Target, a bacterial hexapeptide-repeat transferase: MTDELKDIIYADLFRYTGNARRFKNIYTCYLEERRSSPEFSYISVMRRTRYYSDQIKKYDGFRKWLYQVKFSVSNFRLDRLSRKYHFQIPYDTEIGKGFYLAHFGRVIIHPKSVIGHNVNVSTGVVIGTQFRGKRKGSPHIGNYVWIGANAVIVGNIRIGNNVLIAPGAYVNFDVPDGSIVIGNPGLIRRSPGATLNYINNTILFDEYNVRSDGVRQW

Starting design, a 63-residue minibinder: MSKTEETYELFKELLEIYQMFYEELVEDGDDENAEIALEIVKALKKIVKKGRKAVEAEQAANQ

A model of the two together, with the target as the first chain:
């Protein structure tokens, strides 16, 4: 793996192991976690597939062809894992570092969704598109967001940083930073410690606290 | 790109592909085939190292 790809995958690995790079050879930890965790296996292959897809766009001729081969191998594996574990998370979805899938089982994420750093997604979650109305489009989710089992997040909405989406919640509205959303229909409760003790084993960088638009959210 | 560089890039690609196969075989618990893939990975690493040295020597000769 290249250093760029290692940086992403090992940030995700840390979410599962906590100390992967401190107590063992980190490549050994990576292999062990892939073997033991369907969730991490999917994420690591997803990252690799996205990386090769991006490299294809950078090159022409023989080097492009080489990346097309690697993409095909990786994407074939990703498709097998998707069918086996019921993850429907396209490799080209914008997903920040430290992505965590809590359990295997049906997860559906629309490829136009934007997801920040250190986000937890549990089983049964749908992050989907709305095709009409003033919220037409796909969700934008910030950093340090915990999404409980069977939650539904839909439409062109903005979910801020440090947000807990309770299990089974229905969210089709904007959610400010430092909030908990409960119920169907969802109700917002302001909570400065919304995700405290829910999102663990994170790599803290100043860049993780800045949205893509340059606005610091946390 | 020279034939030396082309050959080097090809073996780098083969190394990454066999490393992916090794990882998949380890994940699937296929230890016999994982051991074979690892032997291939080790051999390709040696070839890639030699290929890199050959490319560097060619570039130095062209200075």
């Amino acid at each position: 793996m290249t250093d760029e790809l290692k940086d992403i995958i090992y940030a995700d690995l840390f979410r599962y192991t906590g100390n992967a790079r401190r107590f063992k050879n980190i490549y050994t930890c990576y292999l062990e976690e892939r073997r033991s965790s369907p969730e991490f296996s999917y994420i690591s292959v997803m990252r690799r597939t996205r990386y090769y897809s991006d490299q294809i766009k950078k090159y022409d001729g023989f080097r492009k062809w080489l990346y097309q081969v690697k993409f095909s191998v990786s994407n074939f594996r990703l498709d097998r894992l998707s069918r086996k574990y019921h993850f429907q998370i396209p490799y080209d979805t914008e997903i920040g570092k430290g992505f965590y899938l809590a359990h295997f089982g049906r997860v559906i994420i629309h490829p136009k969704s934007v997801i920040g750093h250190n986000v937890n997604v549990s089983t049964g979650v749908v992050i989907g598109t709305q095709f009409r109305g003033k919220r037409k489009g796909s969700p934008h989710i910030g950093n340090y967001v915990w999404i409980g089992a069977n939650a539904v997040i839909v439409g062109n909405i903005r979910i801020g940083n440090n947000v807990l989406i309770a299990p089974g919640a229905y969210v089709n509205f904007d959610v400010p930073d430092g909030s908990i959303v409960i119920g169907n229909p969802g109700l917002i409760r302001r909570s400065p410690g919304a995700t405290l003790n829910y999102i663990n084993n994170t790599i803290l960088f100043d860049e993780y606290n800045v949205r893509s638009d340059g606005v610091r959210q946390w | 790109m020279s034939k030396t560089e082309e050959t080097y890039e090809l073996f780098k690609e083969l190394l990454e592909i066999y490393q992916m196969f090794y990882e998949e075989l380890v994940e699937d618990g296929d230890d016999e085939n994982a051991e074979i893939a690892l032997e291939i990975v080790k051999a390709l690493k040696k070839i890639v190292k030699k290929g890199r040295k050959a490319v560097e020597a060619e570039q130095a000769a062209n200075q």

The site lay on target helices, where the basic residues Arg34, Arg35, Arg48, Arg63, Lys70 and Arg77 were mixed with aromatic and aliphatic ones, including Tyr27, Tyr30, Leu31, Tyr52, Phe62, Leu66 and Val73. The binder met it mainly through helix 1. All structures and binding effects described here were computed, not measured. Each candidate was compared with the current lead, initially the starting design.

D31W was predicted to bind far more weakly than the current lead. Binder Asp31, in helix 2, had formed a salt bridge with target Arg35, which a neutral indole could not replace. The candidate could not be placed reliably on the target, so its new contacts were unknown.

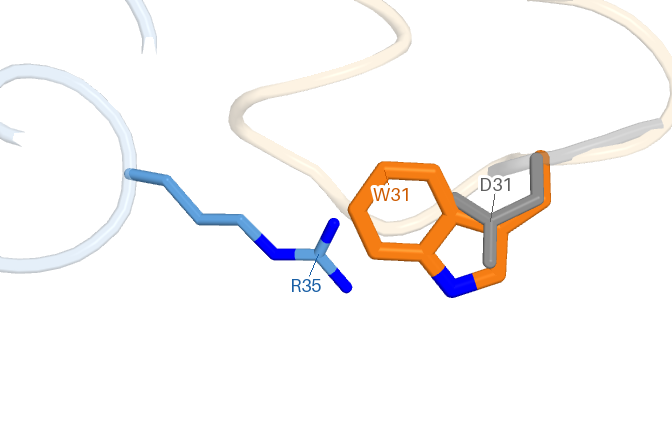
D31W overlaid on the earlier pose beside target Arg35, with the old side chain gray, the new one orange and target residues blue. The close-ups each come from a single predicted structure, whose polar contacts are dashed; only those that persist from model to model count as bonds in the text.

In the E23G candidate, predicted recognition of the target was far poorer. Binder Glu23, in helix 1, had hydrogen-bonded to target Tyr27 and Tyr30, rested against Leu31, and paired with Arg34 and Arg48. No dependable pose emerged with glycine, which removed that side chain and may also have loosened the helix.

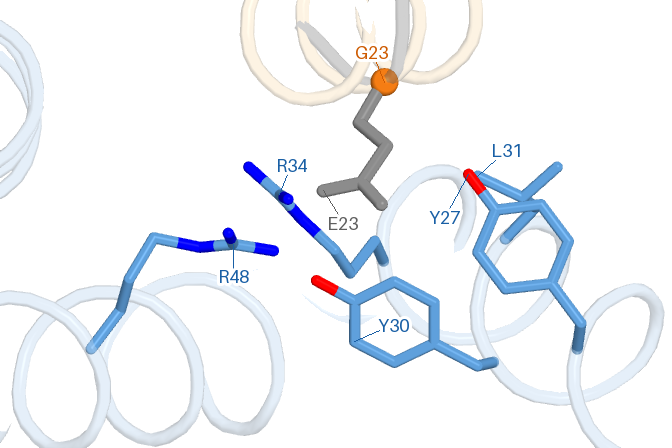
E23G overlaid on the earlier pose, with target Tyr27, Tyr30, Leu31, Arg34 and Arg48.

The E6K candidate was expected to lose much of its affinity. Binder Glu6, early in helix 1, had only grazed target Phe62, yet lysine left the binding mode uncertain. That contact did not explain the loss, though positive charge may have been unwelcome near so basic a site.

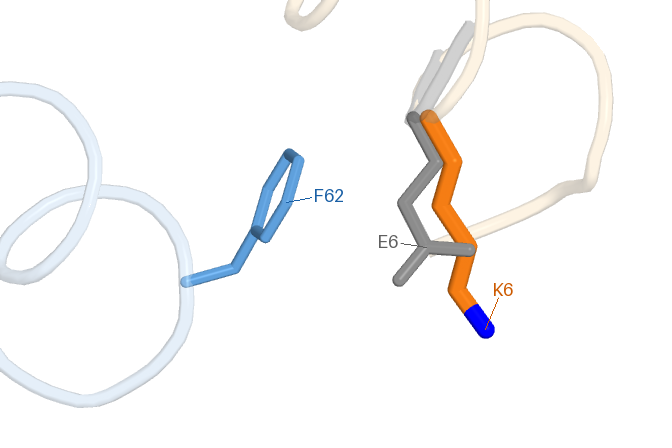
E6K overlaid on the earlier pose, with target Phe62.

E27A was predicted to bind more strongly and became the current lead. Binder Glu27, late in helix 1, had formed salt bridges with target Arg34 and Arg77, hydrogen-bonded to Ser41 and touched Arg35. Alanine simply rested against Arg34. Binder Glu23 lost its bridge to Arg34, but binder Glu24 gained bridges to target Arg34, Arg48 and Arg77. Thinning a crowded group of carboxylates may have let a better-placed one engage the arginines.

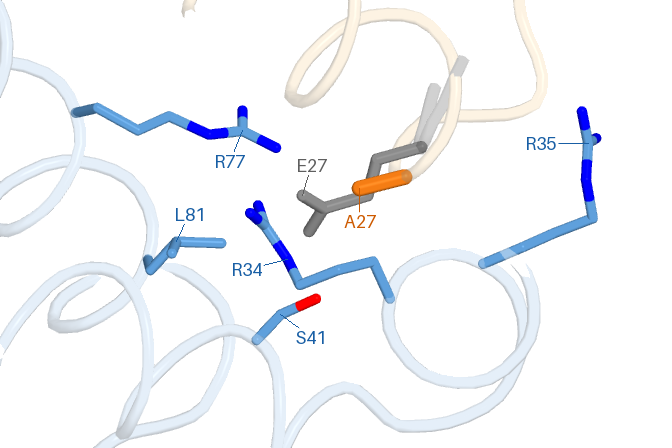
E27A with target Arg34, Arg35, Ser41, Arg77 and Leu81.

With E23W, modelled recognition was far poorer than in the current lead. Binder Glu23 had still held target Tyr27 and Tyr30 by hydrogen bonds and Arg48 by a salt bridge, whereas tryptophan gave no trustworthy placement. Since both removing and enlarging the side chain were costly, the carboxylate itself probably mattered.

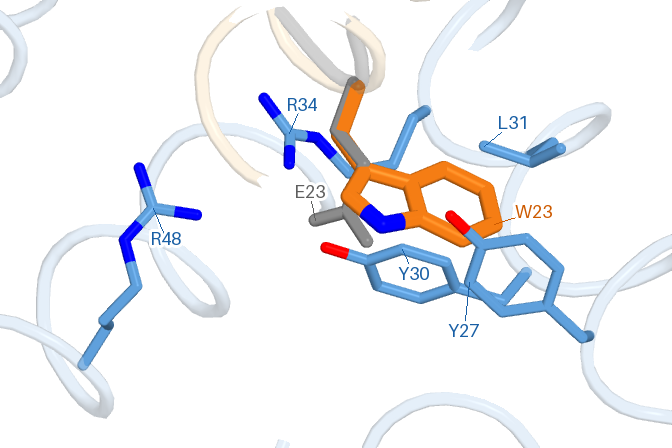
E23W overlaid on the earlier pose, with target Tyr27, Tyr30, Leu31, Arg34 and Arg48.

The D31Y candidate was predicted to suffer a large loss of affinity. Tyrosine lacked the charge that had paired binder Asp31 with target Arg35, and the complex was again poorly defined. The aromatic swaps here suggested a need for negative charge, small size or both.

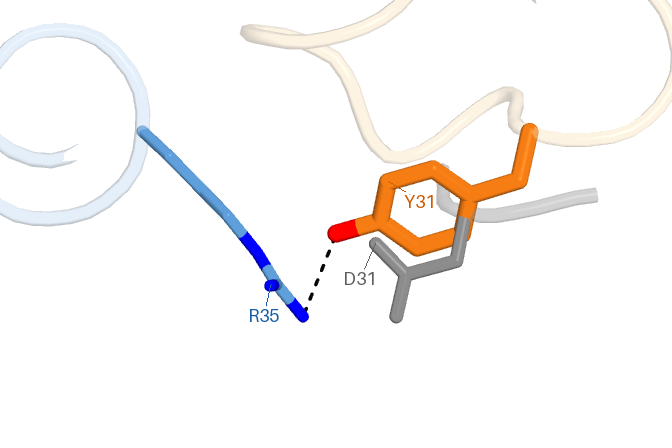
D31Y with target Arg35.

E16S was computed to bind more weakly than the current lead. Binder Glu16, midway along helix 1, had lain against target Tyr52 and Lys70, with a hydrogen bond to the former and a salt bridge to the latter. Serine offered only a hydrogen bond to Lys70. The loss of reach and charge apparently outweighed a bridge gained between binder Glu9 and target Arg63.

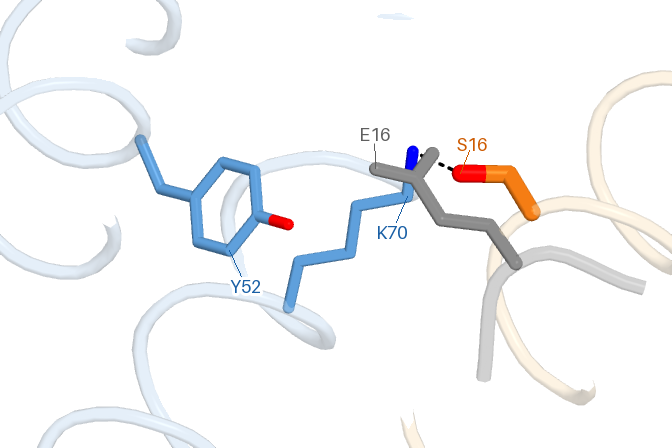
E16S with target Tyr52 and Lys70.

In the E24K candidate, predicted recognition was much poorer. Binder Glu24, in helix 1, had paired with target Arg34, Arg48 and Arg77. Lysine presumably met repulsion from this cluster, although no reliable pose was available to show it.

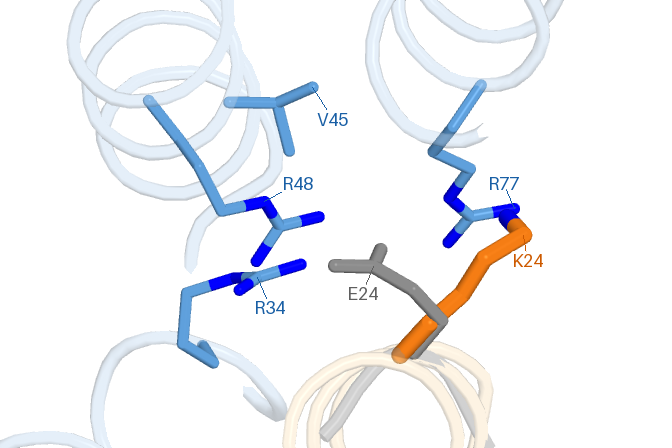
E24K overlaid on the earlier pose, with target Arg34, Val45, Arg48 and Arg77.

The M1I candidate was expected to lose a great deal of affinity. Binder Met1, in the N-terminal loop, had made no persistent contact with the target, and the isoleucine version could not be positioned with confidence. The contacts offered no explanation.

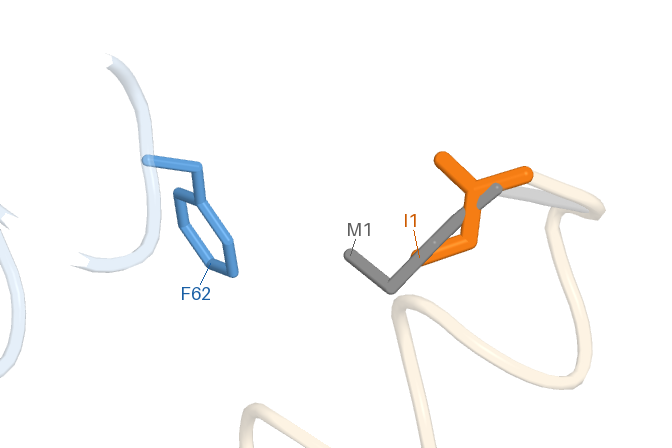
M1I overlaid on the earlier pose, with target Phe62.

G29E gave weaker predicted binding than the current lead. Binder Gly29, in the loop after helix 1, had only brushed target Arg35. Glutamate settled against that arginine without forming a salt bridge, and binder Glu9 gained a bridge to target Arg63. These added contacts did not account for the decline; the loop may have needed glycine's backbone freedom.

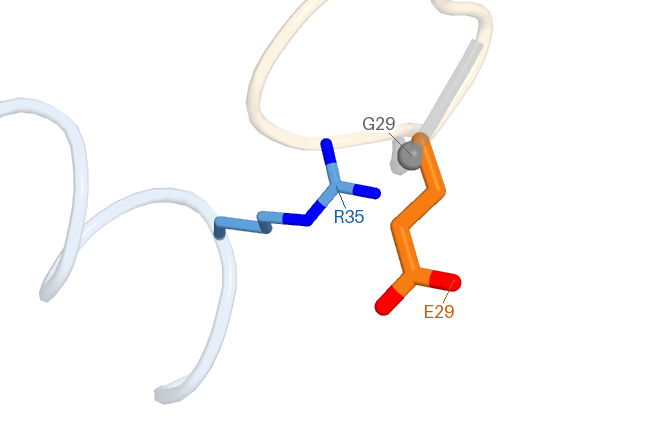
G29E with target Arg35.

With E24D, modelled recognition improved, and the swap joined E27A in the current lead. Binder Asp24 kept glutamate's bridges to target Arg34, Arg48 and Arg77. Further along the helix, binder Glu9 and Glu13 gained bridges to target Arg63, and binder Leu10 met target Phe62. Binder Met20 lost contact with target Lys70, and binder Glu23 lost its bridge to target Arg48. The same charge on a shorter side chain may have let the helix seat better overall.

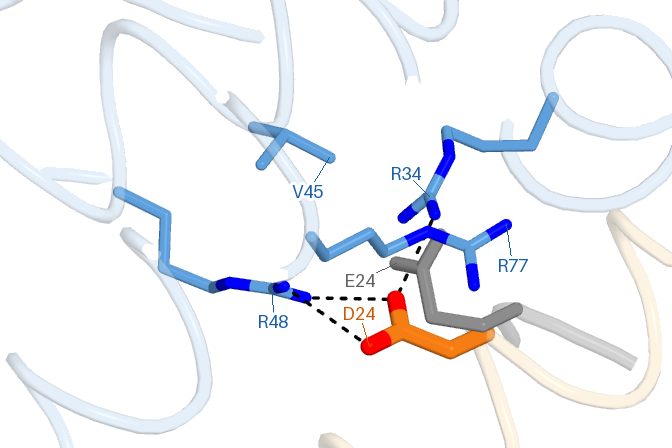
E24D with target Arg34, Val45, Arg48 and Arg77.

The M20W candidate was predicted to lose affinity sharply. Like the methionine it replaced in helix 1, binder Trp20 lay against target Arg48, Tyr52 and Val73. However, binder Leu10 parted from target Phe62, and binder Glu13 from target Tyr67. The rigid, bulky ring may have levered that stretch of helix away.

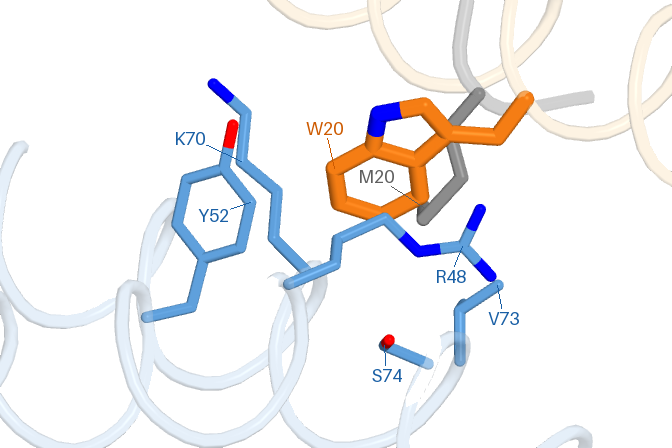
M20W with target Arg48, Tyr52, Lys70, Val73 and Ser74.

E13T was computed to bind far more strongly and was carried forward with E24D/E27A. Binder Glu13, in helix 1, had bridged to target Arg63 and Lys70 while touching Leu66 and Tyr67. Threonine gave up the bridges and nestled against Leu66 and Lys70. Binder Met1 now reached target Phe62 and Arg63, and binder Glu6 met Phe62 as binder Leu10 left it. A compact side chain plausibly let the binder's N-terminal end approach more closely.

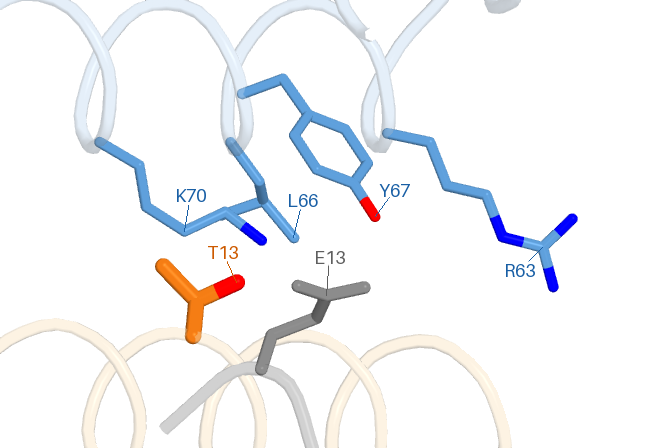
E13T with target Arg63, Leu66, Tyr67 and Lys70.

In the E6M candidate, predicted recognition was about equal to that of the current lead, and the swap was not kept. Binder Met6 leaned on target Phe62 just as Glu6 had. Negative charge therefore seemed dispensable here, although lysine had been poorly tolerated in the starting design.

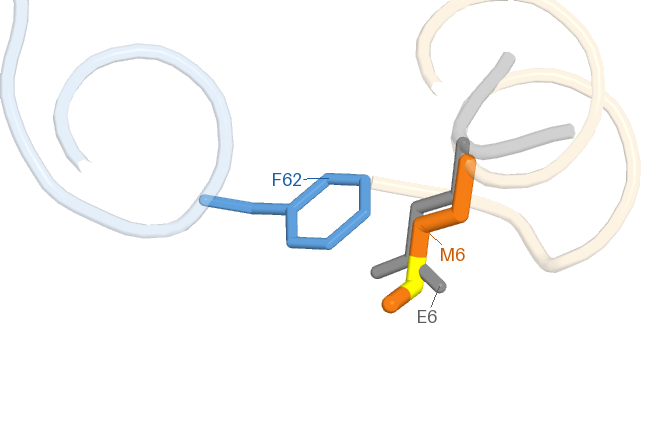
E6M with target Phe62.

The M20Q candidate was expected to lose affinity. Binder Met20 had spread across target Arg48, Tyr52, Lys70, Val73 and Ser74. Glutamine stayed against Arg48 and Tyr52 and added a hydrogen bond to Arg48, but gave up the rest, while binder Glu9 no longer packed against target Arg63. Taken with M20W, this suggested that the position suited a flexible, nonpolar side chain of moderate size.

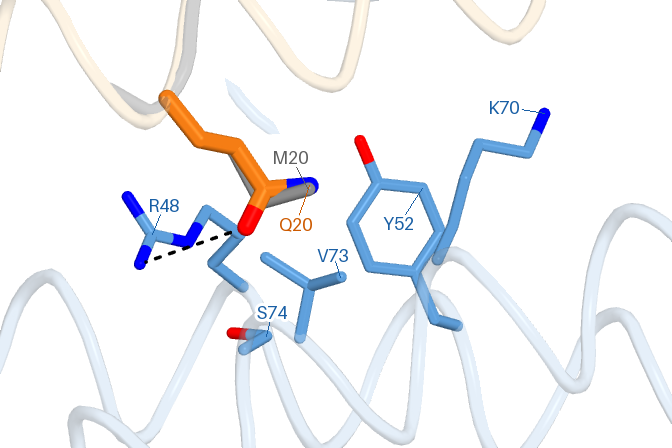
M20Q with target Arg48, Tyr52, Lys70, Val73 and Ser74.

The best design overall was E13T/E24D/E27A, which had a confidently modelled interface and was predicted to bind far better than the start.

Its sequence: MSKTEETYELFKTLLEIYQMFYEDLVADGDDENAEIALEIVKALKKIVKKGRKAVEAEQAANQ

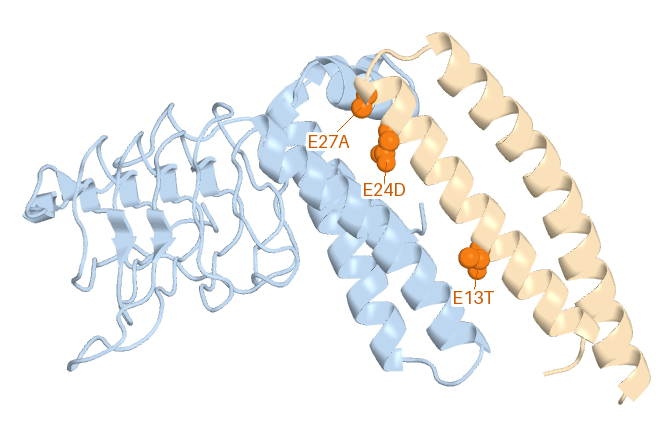
The whole final complex, with the target pale blue, the binder pale orange and the side chains changed by E13T/E24D/E27A as orange spheres.

The predictions favored a binder with well-placed acids along helix 1: Glu16 for target Tyr52 and Lys70, Glu23 for target Tyr27 and Tyr30, and the short Asp24 for target Arg34, Arg48 and Arg77. Binder Asp31 complemented these from helix 2 by pairing with target Arg35. Between the acids, the models preferred flexible, nonpolar methionine at binder position 20 and small neutral residues at 13 and 27, where threonine and alanine did better than salt-bridging glutamates. They also favored keeping binder Met1 and Gly29, for less clear reasons, while position 6 accepted glutamate or methionine. They disfavored bulky aromatics at binder positions 20, 23 and 31, lysine at 6 and 24, glutamine at 20, and trimming Glu16 to serine or Glu23 to glycine.